Student: A tryptophan sits in a loop of our target, EEF1A lysine methyltransferase 4 from jawed vertebrates. How does the nanobody meet it?

The target sequence is: MDYVPDDNSRYKDVDYWDERYTTEQSYDWLGCFSKFRHILENHVKKEDSILILGCGNSSMSGDMYTAGYRSITNIDYSSVCISAMAARHSDCPDMTWRQMDVRQLCFPSMSFDVILEKATLDAISVEEKSPWDVSPQTACFFHQALSEISRCLKPGGRFVSVTFAQPHFRKRLYARTEYNWSIKQHSYGTGFLYYVYVMTKGEKLSPEDADLEKKLLEKKLLEDTKAPANRDTTTQHEDKEDFLSNIDL

The starting nanobody is: QVQLVESGGGLVQAGGSLRLSCAASRYTFINAIMAWFRRAPGKEREFVAAIDTHGIYTYYADSVKGRFTISRDHAKNTVSLQMNSLRPEDTAVYYCAIDPDGNYDIRTGDADYWGQGTRVTVSA

Backbone model:
């Protein structure tokens, strides 16, 4: 069933996602698990404790369970989704299902070996018609989510992000020293490419990714100093901290 | 060795049109962002337009928005720039650029591969 809204801004709407989960049995954003399994097998072990963010009505958790991945915790902000999927997978007692906001994960630090998302961040990032400019609100959402993901990863743990978003647009959101991870990228698909990013907690950014972060910080600071009509009176230490932690600066 | 070759430059009267093309020799950039830049005599190189890997999302400098159209052909491994309603201030050497890895914001001129350029002259 292919329910597509008239306006991309509806992807951020909780009522839209509740409505969609009510009317659809299963919808695998970016393809089924089999399409990117060969990439995941290099980064996710069967014995890993796995958190899946924004599970939706995807078949991914069930397919992974069938493939031998047992310790799977699933979250979504839609109670409709969680209830339906918990019932659908009632014969998989090692999987848990919880309603939760990705920006405020109710887990202790260092709880998971792997945190996996598929298309969840894409749904948040369709606020405008173009990926060339990320709105302050969307950037703030990303920062809040990525901070919680990093906190909940064990040392050596992996954040695996399966997405439509090509490296040019997505790496600028992931390449932050504060998240304390490296980034590897992969692609899959025929004719139309999709991407898998693997961030490893505790590894340093590559020289290229560190340079990207540096240039983005320099660009932001330059923009702040060139707008006297909206003059920001924040101090130098406040400017640096606000830029790294605040998307609406 | 990857080489980018631009073509389609020339002399045109104001109000006219030109189509630039850039071909990458012997290498296919599956994940690349592609862009056009220009440099007028005595000025710094400036961004003109960019296109994503899929050919869906485009971005334009304000000075050319509505007049220029960037496109790409995956089968031919080419990027093109359709320039309409040309003005004398569009006179420049036009360069194609490729960022194969997405490591930088290509709009700032941080790209790994550059063409040699093709001259566009717009007469009054």
């Amino acid at each position: 069933m292919d329910y597509v809204p008239d306006d991309n801004s509806r992807y951020k709407d909780v009522d839209y996602w509740d409505e969609r989960y009510t009317t659809e049995q299963s919808y695998d954003w970016l393809g089924c698990f089999s399409k990117f399994r060969h990439i995941l097998e290099n980064h996710v072990k069967k014995e890993d404790s796995i958190l899946i963010l924004g599970c939706g009505n995807s078949s991914m958790s069930g397919d992974m369970y069938t493939a031998g991945y047992r310790s799977i915790t699933n979250i979504d902000y839609s109670s409709v989704c969680i209830s339906a999927m918990a019932a659908r997978h009632s014969d998989c007692p090692d999987m848990t299902w919880r309603q939760m906001d990705v920006r405020q994960l109710c887990f202790p630090s260092m709880s998971f070996d792997v945190i996996l998302e598929k298309a969840t961040l894409d749904a948040i990032s369709v606020e405008e018609k173009s990926p060339w400019d990320v709105s302050p609100q969307t950037a703030c959402f990303f920062h809040q989510a990525l901070s919680e993901i990093s906190r909940c990863l064990k040392p050596g743990g992996r954040f695996v992000s399966v997405t439509f978003a090509q490296p040019h647009f997505r790496k600028r959101l992931y390449a932050r020293t504060e998240y304390n991870w490296s980034i590897k990228q992969h692609s899959y698909g025929t004719g139309f490419l999709y991407y898998v990013y693997v961030m490893t907690k505790g590894e340093k950014l590559s020289p290229e990714d560190a340079d990207l972060e540096k240039k983005l910080l320099e660009k932001k600071l330059l923009e702040d100093t060139k707008a006297p009509a909206n003059r920001d009176t924040t101090t130098q230490h406040e400017d640096k901290e606000d830029f790294l932690s605040n998307i609406d600066l | 060795q990857v080489q980018l070759v631009e073509s389609g430059g020339g002399l045109v009267q104001a109000g006219g049109s030109l189509r630039l093309s850039c071909a990458a020799s012997r290498y296919t950039f599956i994940n690349a962002i592609m862009a056009w830049f220009r440099r007028a005599p005595g000025k710094e190189r400036e961004f003109v337009a960019a296109i994503d890997t899929h050919g869906i999302y485009t971005y334009y400098a304000d000075s050319v928005k509505g007049r220029f159209t960037i496109s790409r052909d995956h089968a031919k491994n080419t990027v093109s720039l359709q320039m309409n309603s040309l003005r004398p201030e569009d006179t420049a050497v036009y360069y194609c650029a490729i960022d194969p890895d997405g490591n930088y914001d290509i709009r700032t001129g941080d790209a790994d591969y550059w063409g040699q350029g093709t001259r566009v002259t717009v007469s009054a």

Tutor: That is target W132, surrounded by binder I33, A50, Y59, I106 and R107. Nearby, CDR2 meets target F164, Q166 and F192, while CDR3 reaches the helix carrying H168. Numbering runs sequentially along each chain, without an antibody scheme, and here every residue numbered above 124 is the target's. All structures and outcomes we discuss are computed, not measured.

Student: In the first round, does Y57R bind more tightly than the starting design?

Tutor: No, predicted binding is far weaker. Y57 in CDR2 rests against target S130 and P131, and its backbone hydrogen-bonds to W132. The arginine variant has no reliable placement. A flexible, charged chain probably substitutes poorly for a flat ring against proline.

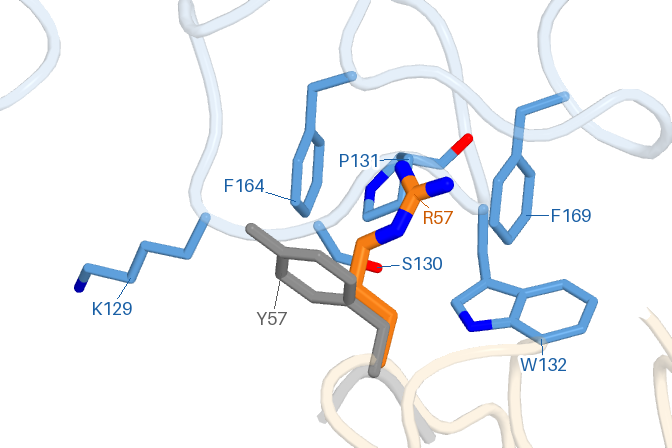
Y57R near target S130, P131 and W132, with the old side chain gray, the new one orange and target residues blue. In every panel, a dashed line is a polar contact in that particular model; the discussion ignores those that don't recur across predictions.

Student: Is Y59N harmful or helpful to the complex?

Tutor: Harmful, in the prediction. Y59, also in CDR2, lies against target W132. With asparagine the pose is uncertain, but a short amide plausibly covers less of the tryptophan than an aromatic ring does.

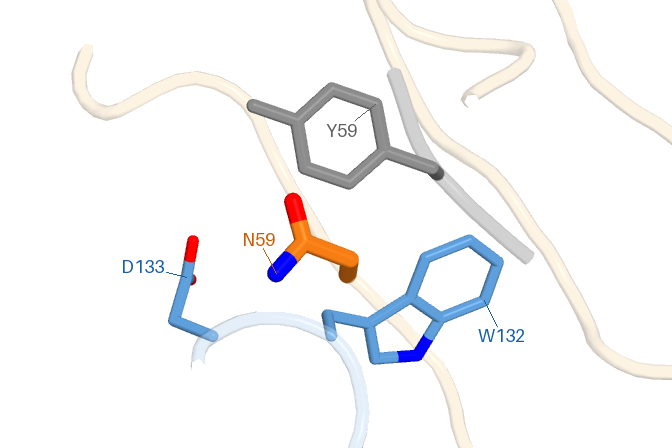
Y59N beside target W132 and D133.

Student: Does Y104L compromise recognition of the target?

Tutor: Yes, predicted recognition suffers badly. Y104 in CDR3 hydrogen-bonds to target H168 through its backbone, and the variant cannot be placed with confidence. Leucine has the same backbone atoms, so that bond alone does not explain the loss.

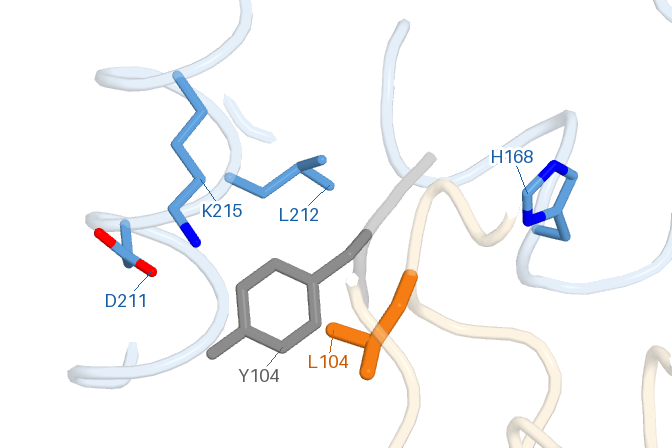
Y104L with target H168, D211, L212 and K215.

Student: Does Y104S tighten binding?

Tutor: No, modelled binding is much weaker, again without a dependable pose. Neither a hydrophobic nor a small polar replacement serves, so the tyrosine ring may support the loop shape that presents the backbone to H168.

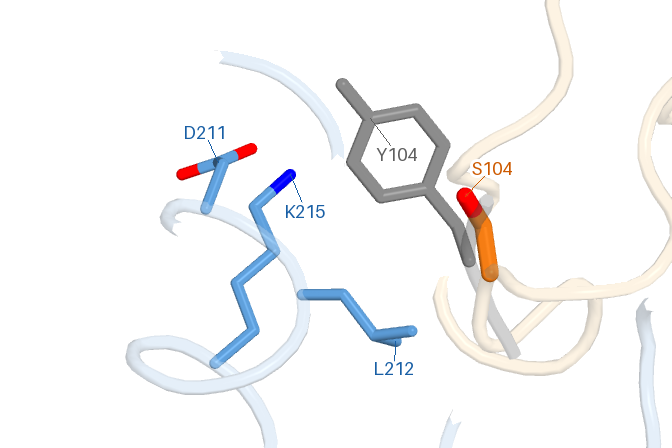
Y104S with target D211, L212 and K215.

Student: Does N31S hurt or help?

Tutor: It is predicted to help, and this variant becomes the incumbent, the best design so far and the base for further replacements. N31 in CDR1 hydrogen-bonds to target Y195, whereas serine only grazes L193 and Y195. Elsewhere, the backbone of binder D101 gains a hydrogen bond to K171. Perhaps a smaller residue lets the loops settle better.

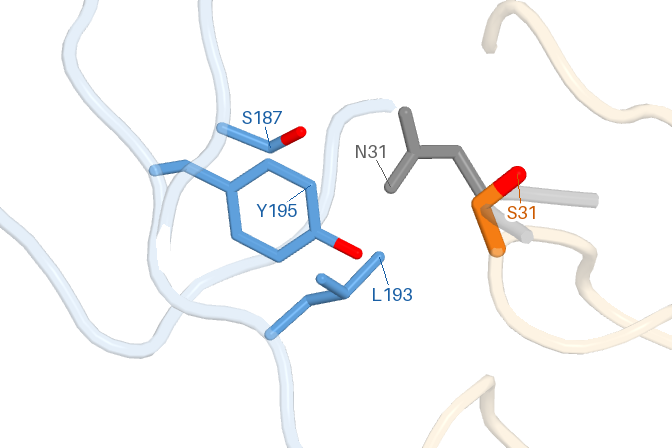
N31S near target L193 and Y195.

Student: With S31 in place, does Y104L compromise recognition?

Tutor: Yes, the predicted loss is large here too. The incumbent has the backbone bond to H168, while the variant's position is unresolved. The CDR1 change evidently does not relieve the need for tyrosine.

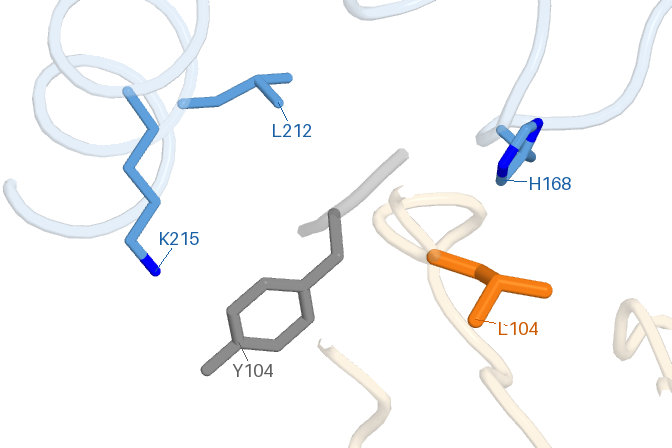
Y104L with target H168, L212 and K215.

Student: Does I33S bind more tightly than the incumbent?

Tutor: Yes, it is computed to bind more tightly, and it is carried forward with N31S. I33 in CDR1 contacts target W132, H168 and F169, while serine merely brushes Q166. The binder shifts, and the backbone of its G102 gains hydrogen bonds to Q166 and the backbone of H168. Binder T53 gains packing against Q166, though D52 and T53 lose side-chain hydrogen bonds to it, and Y57 leaves S130. Removing bulk may let CDR3 draw close enough to repay those losses.

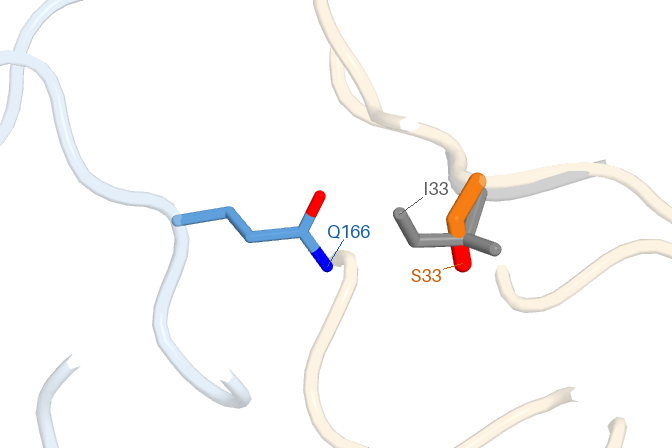
I33S beside target Q166.

Student: Is N103D harmful or helpful in this round?

Tutor: Very harmful, by prediction. N103 in CDR3 hydrogen-bonds to target Q185. Aspartate only skims P167, H168 and Q185, the pose moves, and binder Y57 loses its backbone bond to W132. The asparagine side chain can donate a hydrogen bond and aspartate's cannot, which may matter, as may the added charge.

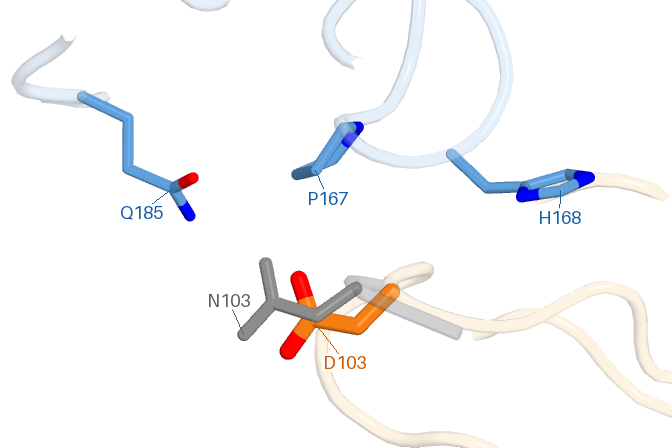
N103D near target P167, H168 and Q185.

Student: Does H54V compromise recognition?

Tutor: Yes, severely, as modelled. H54 in CDR2 nestles against target F164 and F192 and hydrogen-bonds to the backbone of L193. Valine yields no trustworthy pose. This spot seems to suit a ring that combines aromatic packing with a polar nitrogen.

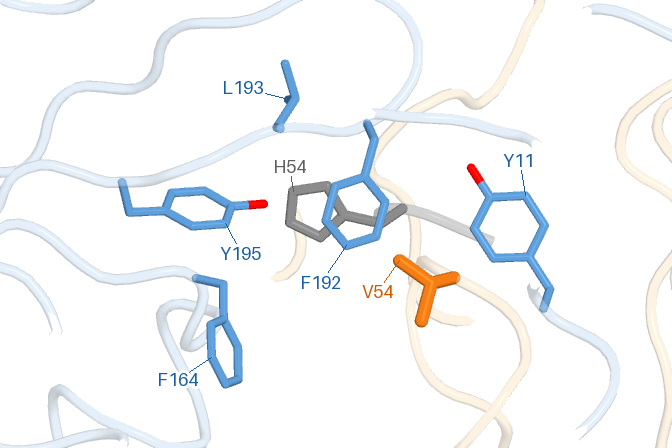
H54V among target F164, F192, L193 and Y195.

Student: Does D52P bind more tightly than the incumbent?

Tutor: No, binding is expected to be far weaker. D52 leans on target F169, and the proline variant finds no convincing arrangement. Proline restricts the backbone and removes its amide hydrogen, which could distort CDR2 just ahead of T53 and H54.

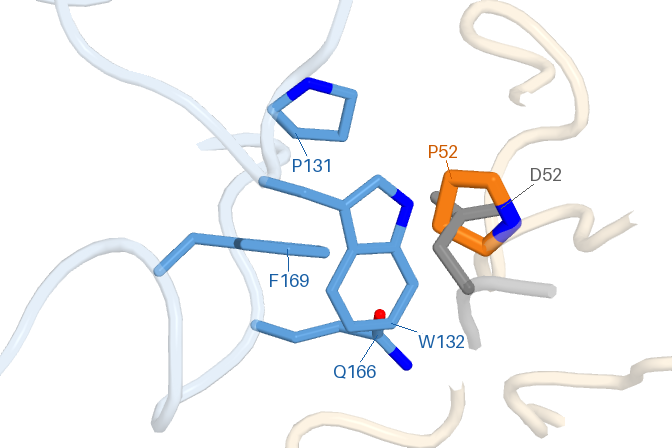
D52P near target W132, Q166 and F169.

Student: Is S31P harmful or helpful?

Tutor: The prediction says harmful. Both residues touch target L193, so the differences lie elsewhere. Binder Y59 gains a hydrogen bond to D133, but Y57 and R107 lose theirs to W132. A stiffer CDR1 may disturb how the other loops meet the tryptophan.

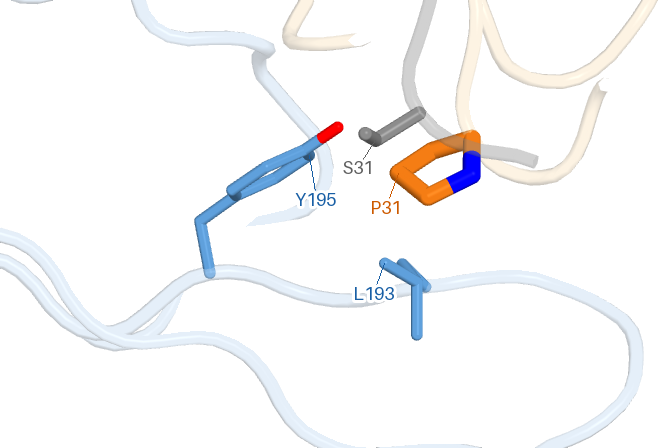
S31P beside target L193 and Y195.

Student: Does H54L impair recognition?

Tutor: Yes, computed recognition falls sharply, and the pose is left in doubt. Leucine is larger than valine, yet it too lacks a flat ring for F164 and F192 and a side-chain donor for the L193 backbone. Hydrophobicity alone appears insufficient.

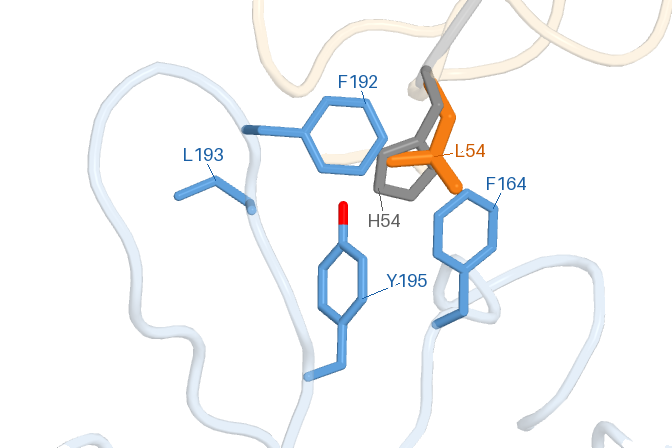
H54L among target F164, F192, L193 and Y195.

Student: Does T53I give tighter binding?

Tutor: No, predicted binding is essentially unchanged, so T53 stays. Either residue lies against target Q166 and hydrogen-bonds to it through the backbone, suggesting that the hydroxyl is dispensable. The pose shifts, with binder I30 trading L193 for G191.

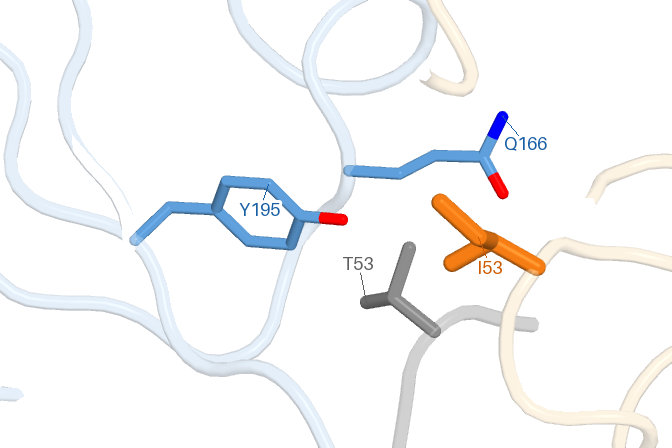
T53I near target Q166 and Y195.

Student: Is I30P harmful or helpful?

Tutor: Neither; it is modelled as roughly neutral, and the incumbent keeps I30. Proline preserves this CDR1 position's contact with target L193, so either nonpolar side chain seems adequate.

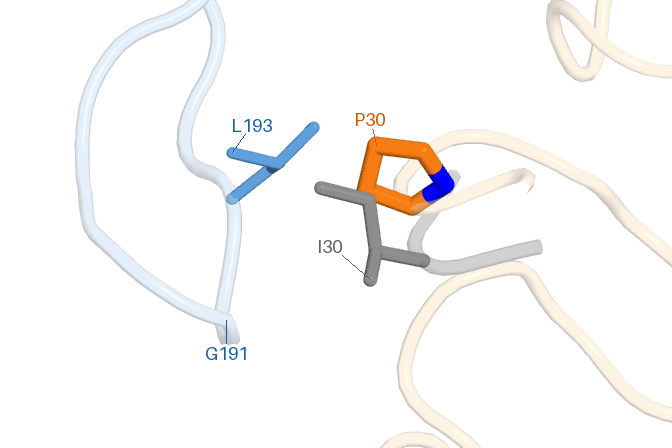
I30P beside target G191 and L193.

Student: Does D105S compromise recognition?

Tutor: Yes, predicted recognition is far poorer. In the starting design, D105 in CDR3 forms salt bridges with target R172 and K219, but in the incumbent it sits against H168 and bonds to it through the backbone. Serine leaves the binder without a clear placement. Aspartate's shape or its charge near this basic patch could be responsible.

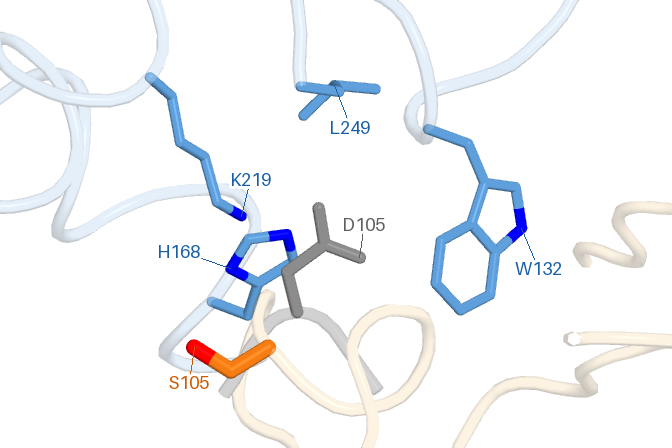
D105S with target W132, H168 and K219.

Student: Does S31G together with D101Y bind more tightly than the incumbent?

Tutor: Yes, the pair is predicted to bind more tightly, and both are kept. S31 rests on target L193, whereas glycine scarcely reaches L193 and Y195. In CDR3, position 101 makes only glancing contact with P167 before and after. These contacts do not explain the gain, and neither replacement can be credited alone.

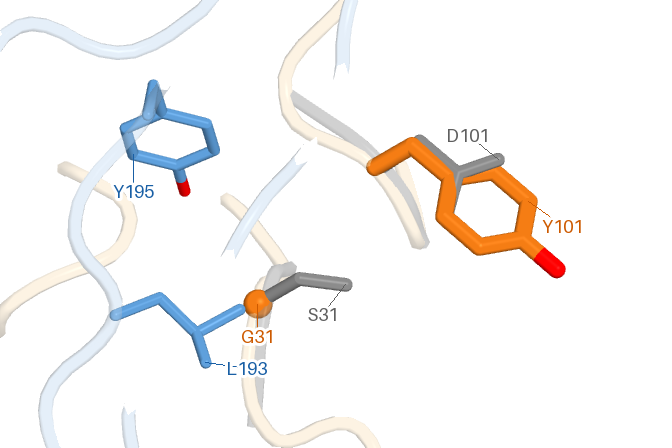
S31G and D101Y, with target L193 and Y195.

Student: Is I106A together with T108Q harmful or helpful?

Tutor: Strongly harmful, as computed. I106 in CDR3 presses against target W132, which alanine hardly reaches, and binder Y57 and R107 lose their hydrogen bonds to that tryptophan. Neither threonine nor glutamine at 108 contacts the target consistently. Lost packing at 106 is the likelier cause, but this round does not separate the replacements.

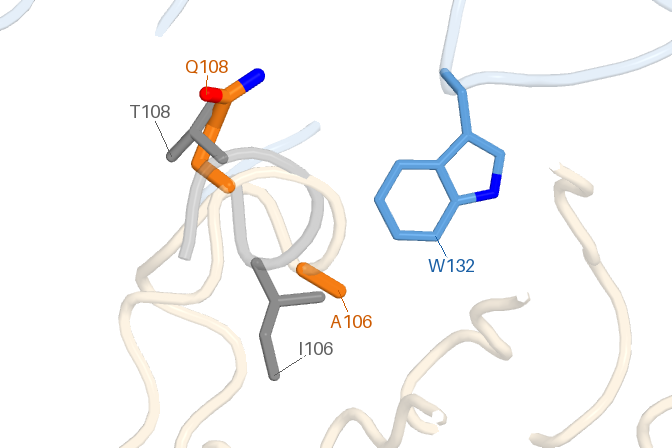
I106A and T108Q, with target W132.

Student: Which design comes out best overall?

Tutor: The one carrying N31G, I33S and D101Y relative to the start. It is predicted to bind far better than the starting design, with a confidently modelled interface.

Its sequence is: QVQLVESGGGLVQAGGSLRLSCAASRYTFIGASMAWFRRAPGKEREFVAAIDTHGIYTYYADSVKGRFTISRDHAKNTVSLQMNSLRPEDTAVYYCAIDPYGNYDIRTGDADYWGQGTRVTVSA

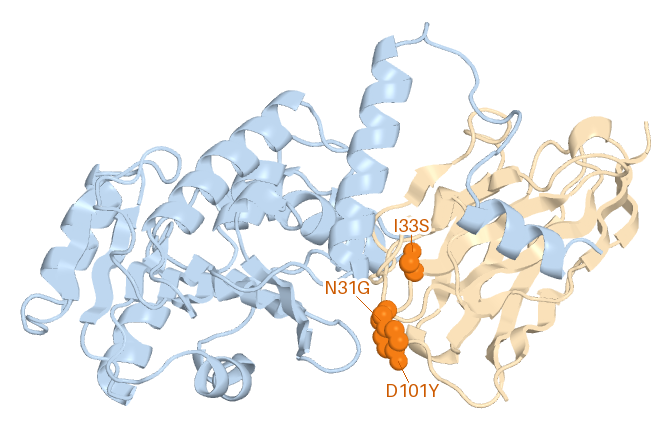
The whole final complex, with the target pale blue, the binder pale orange and side chains that differ from the start as orange spheres.

Student: What does this target want from a binder?

Tutor: The predictions favor enclosing target W132 with aromatic and aliphatic side chains. Binder A50, Y59, I106 and R107 pack around it, Y57 covers neighbouring P131, and R107 forms a salt bridge with D133. The hydrogen bonds from Y57 and R107 to W132 look worth preserving. At target F164 and F192, they favor histidine at 54, which both packs and bonds to the L193 backbone, with I56 alongside.

Around target Q166, H168 and Q185, they favor backbone hydrogen bonds from binder 53 and 102, a neutral amide at 103, tyrosine at 104 and aspartate at 105. In CDR1 they prefer small residues at 31 and 33, with glycine at 31 supported only in company with Y101. Position 30 tolerates proline, and 53 tolerates isoleucine. They disfavor proline at 31 or 52, aliphatic replacements at 54, arginine at 57, aspartate at 103, and trimming the side chains at 59 and, probably, 106.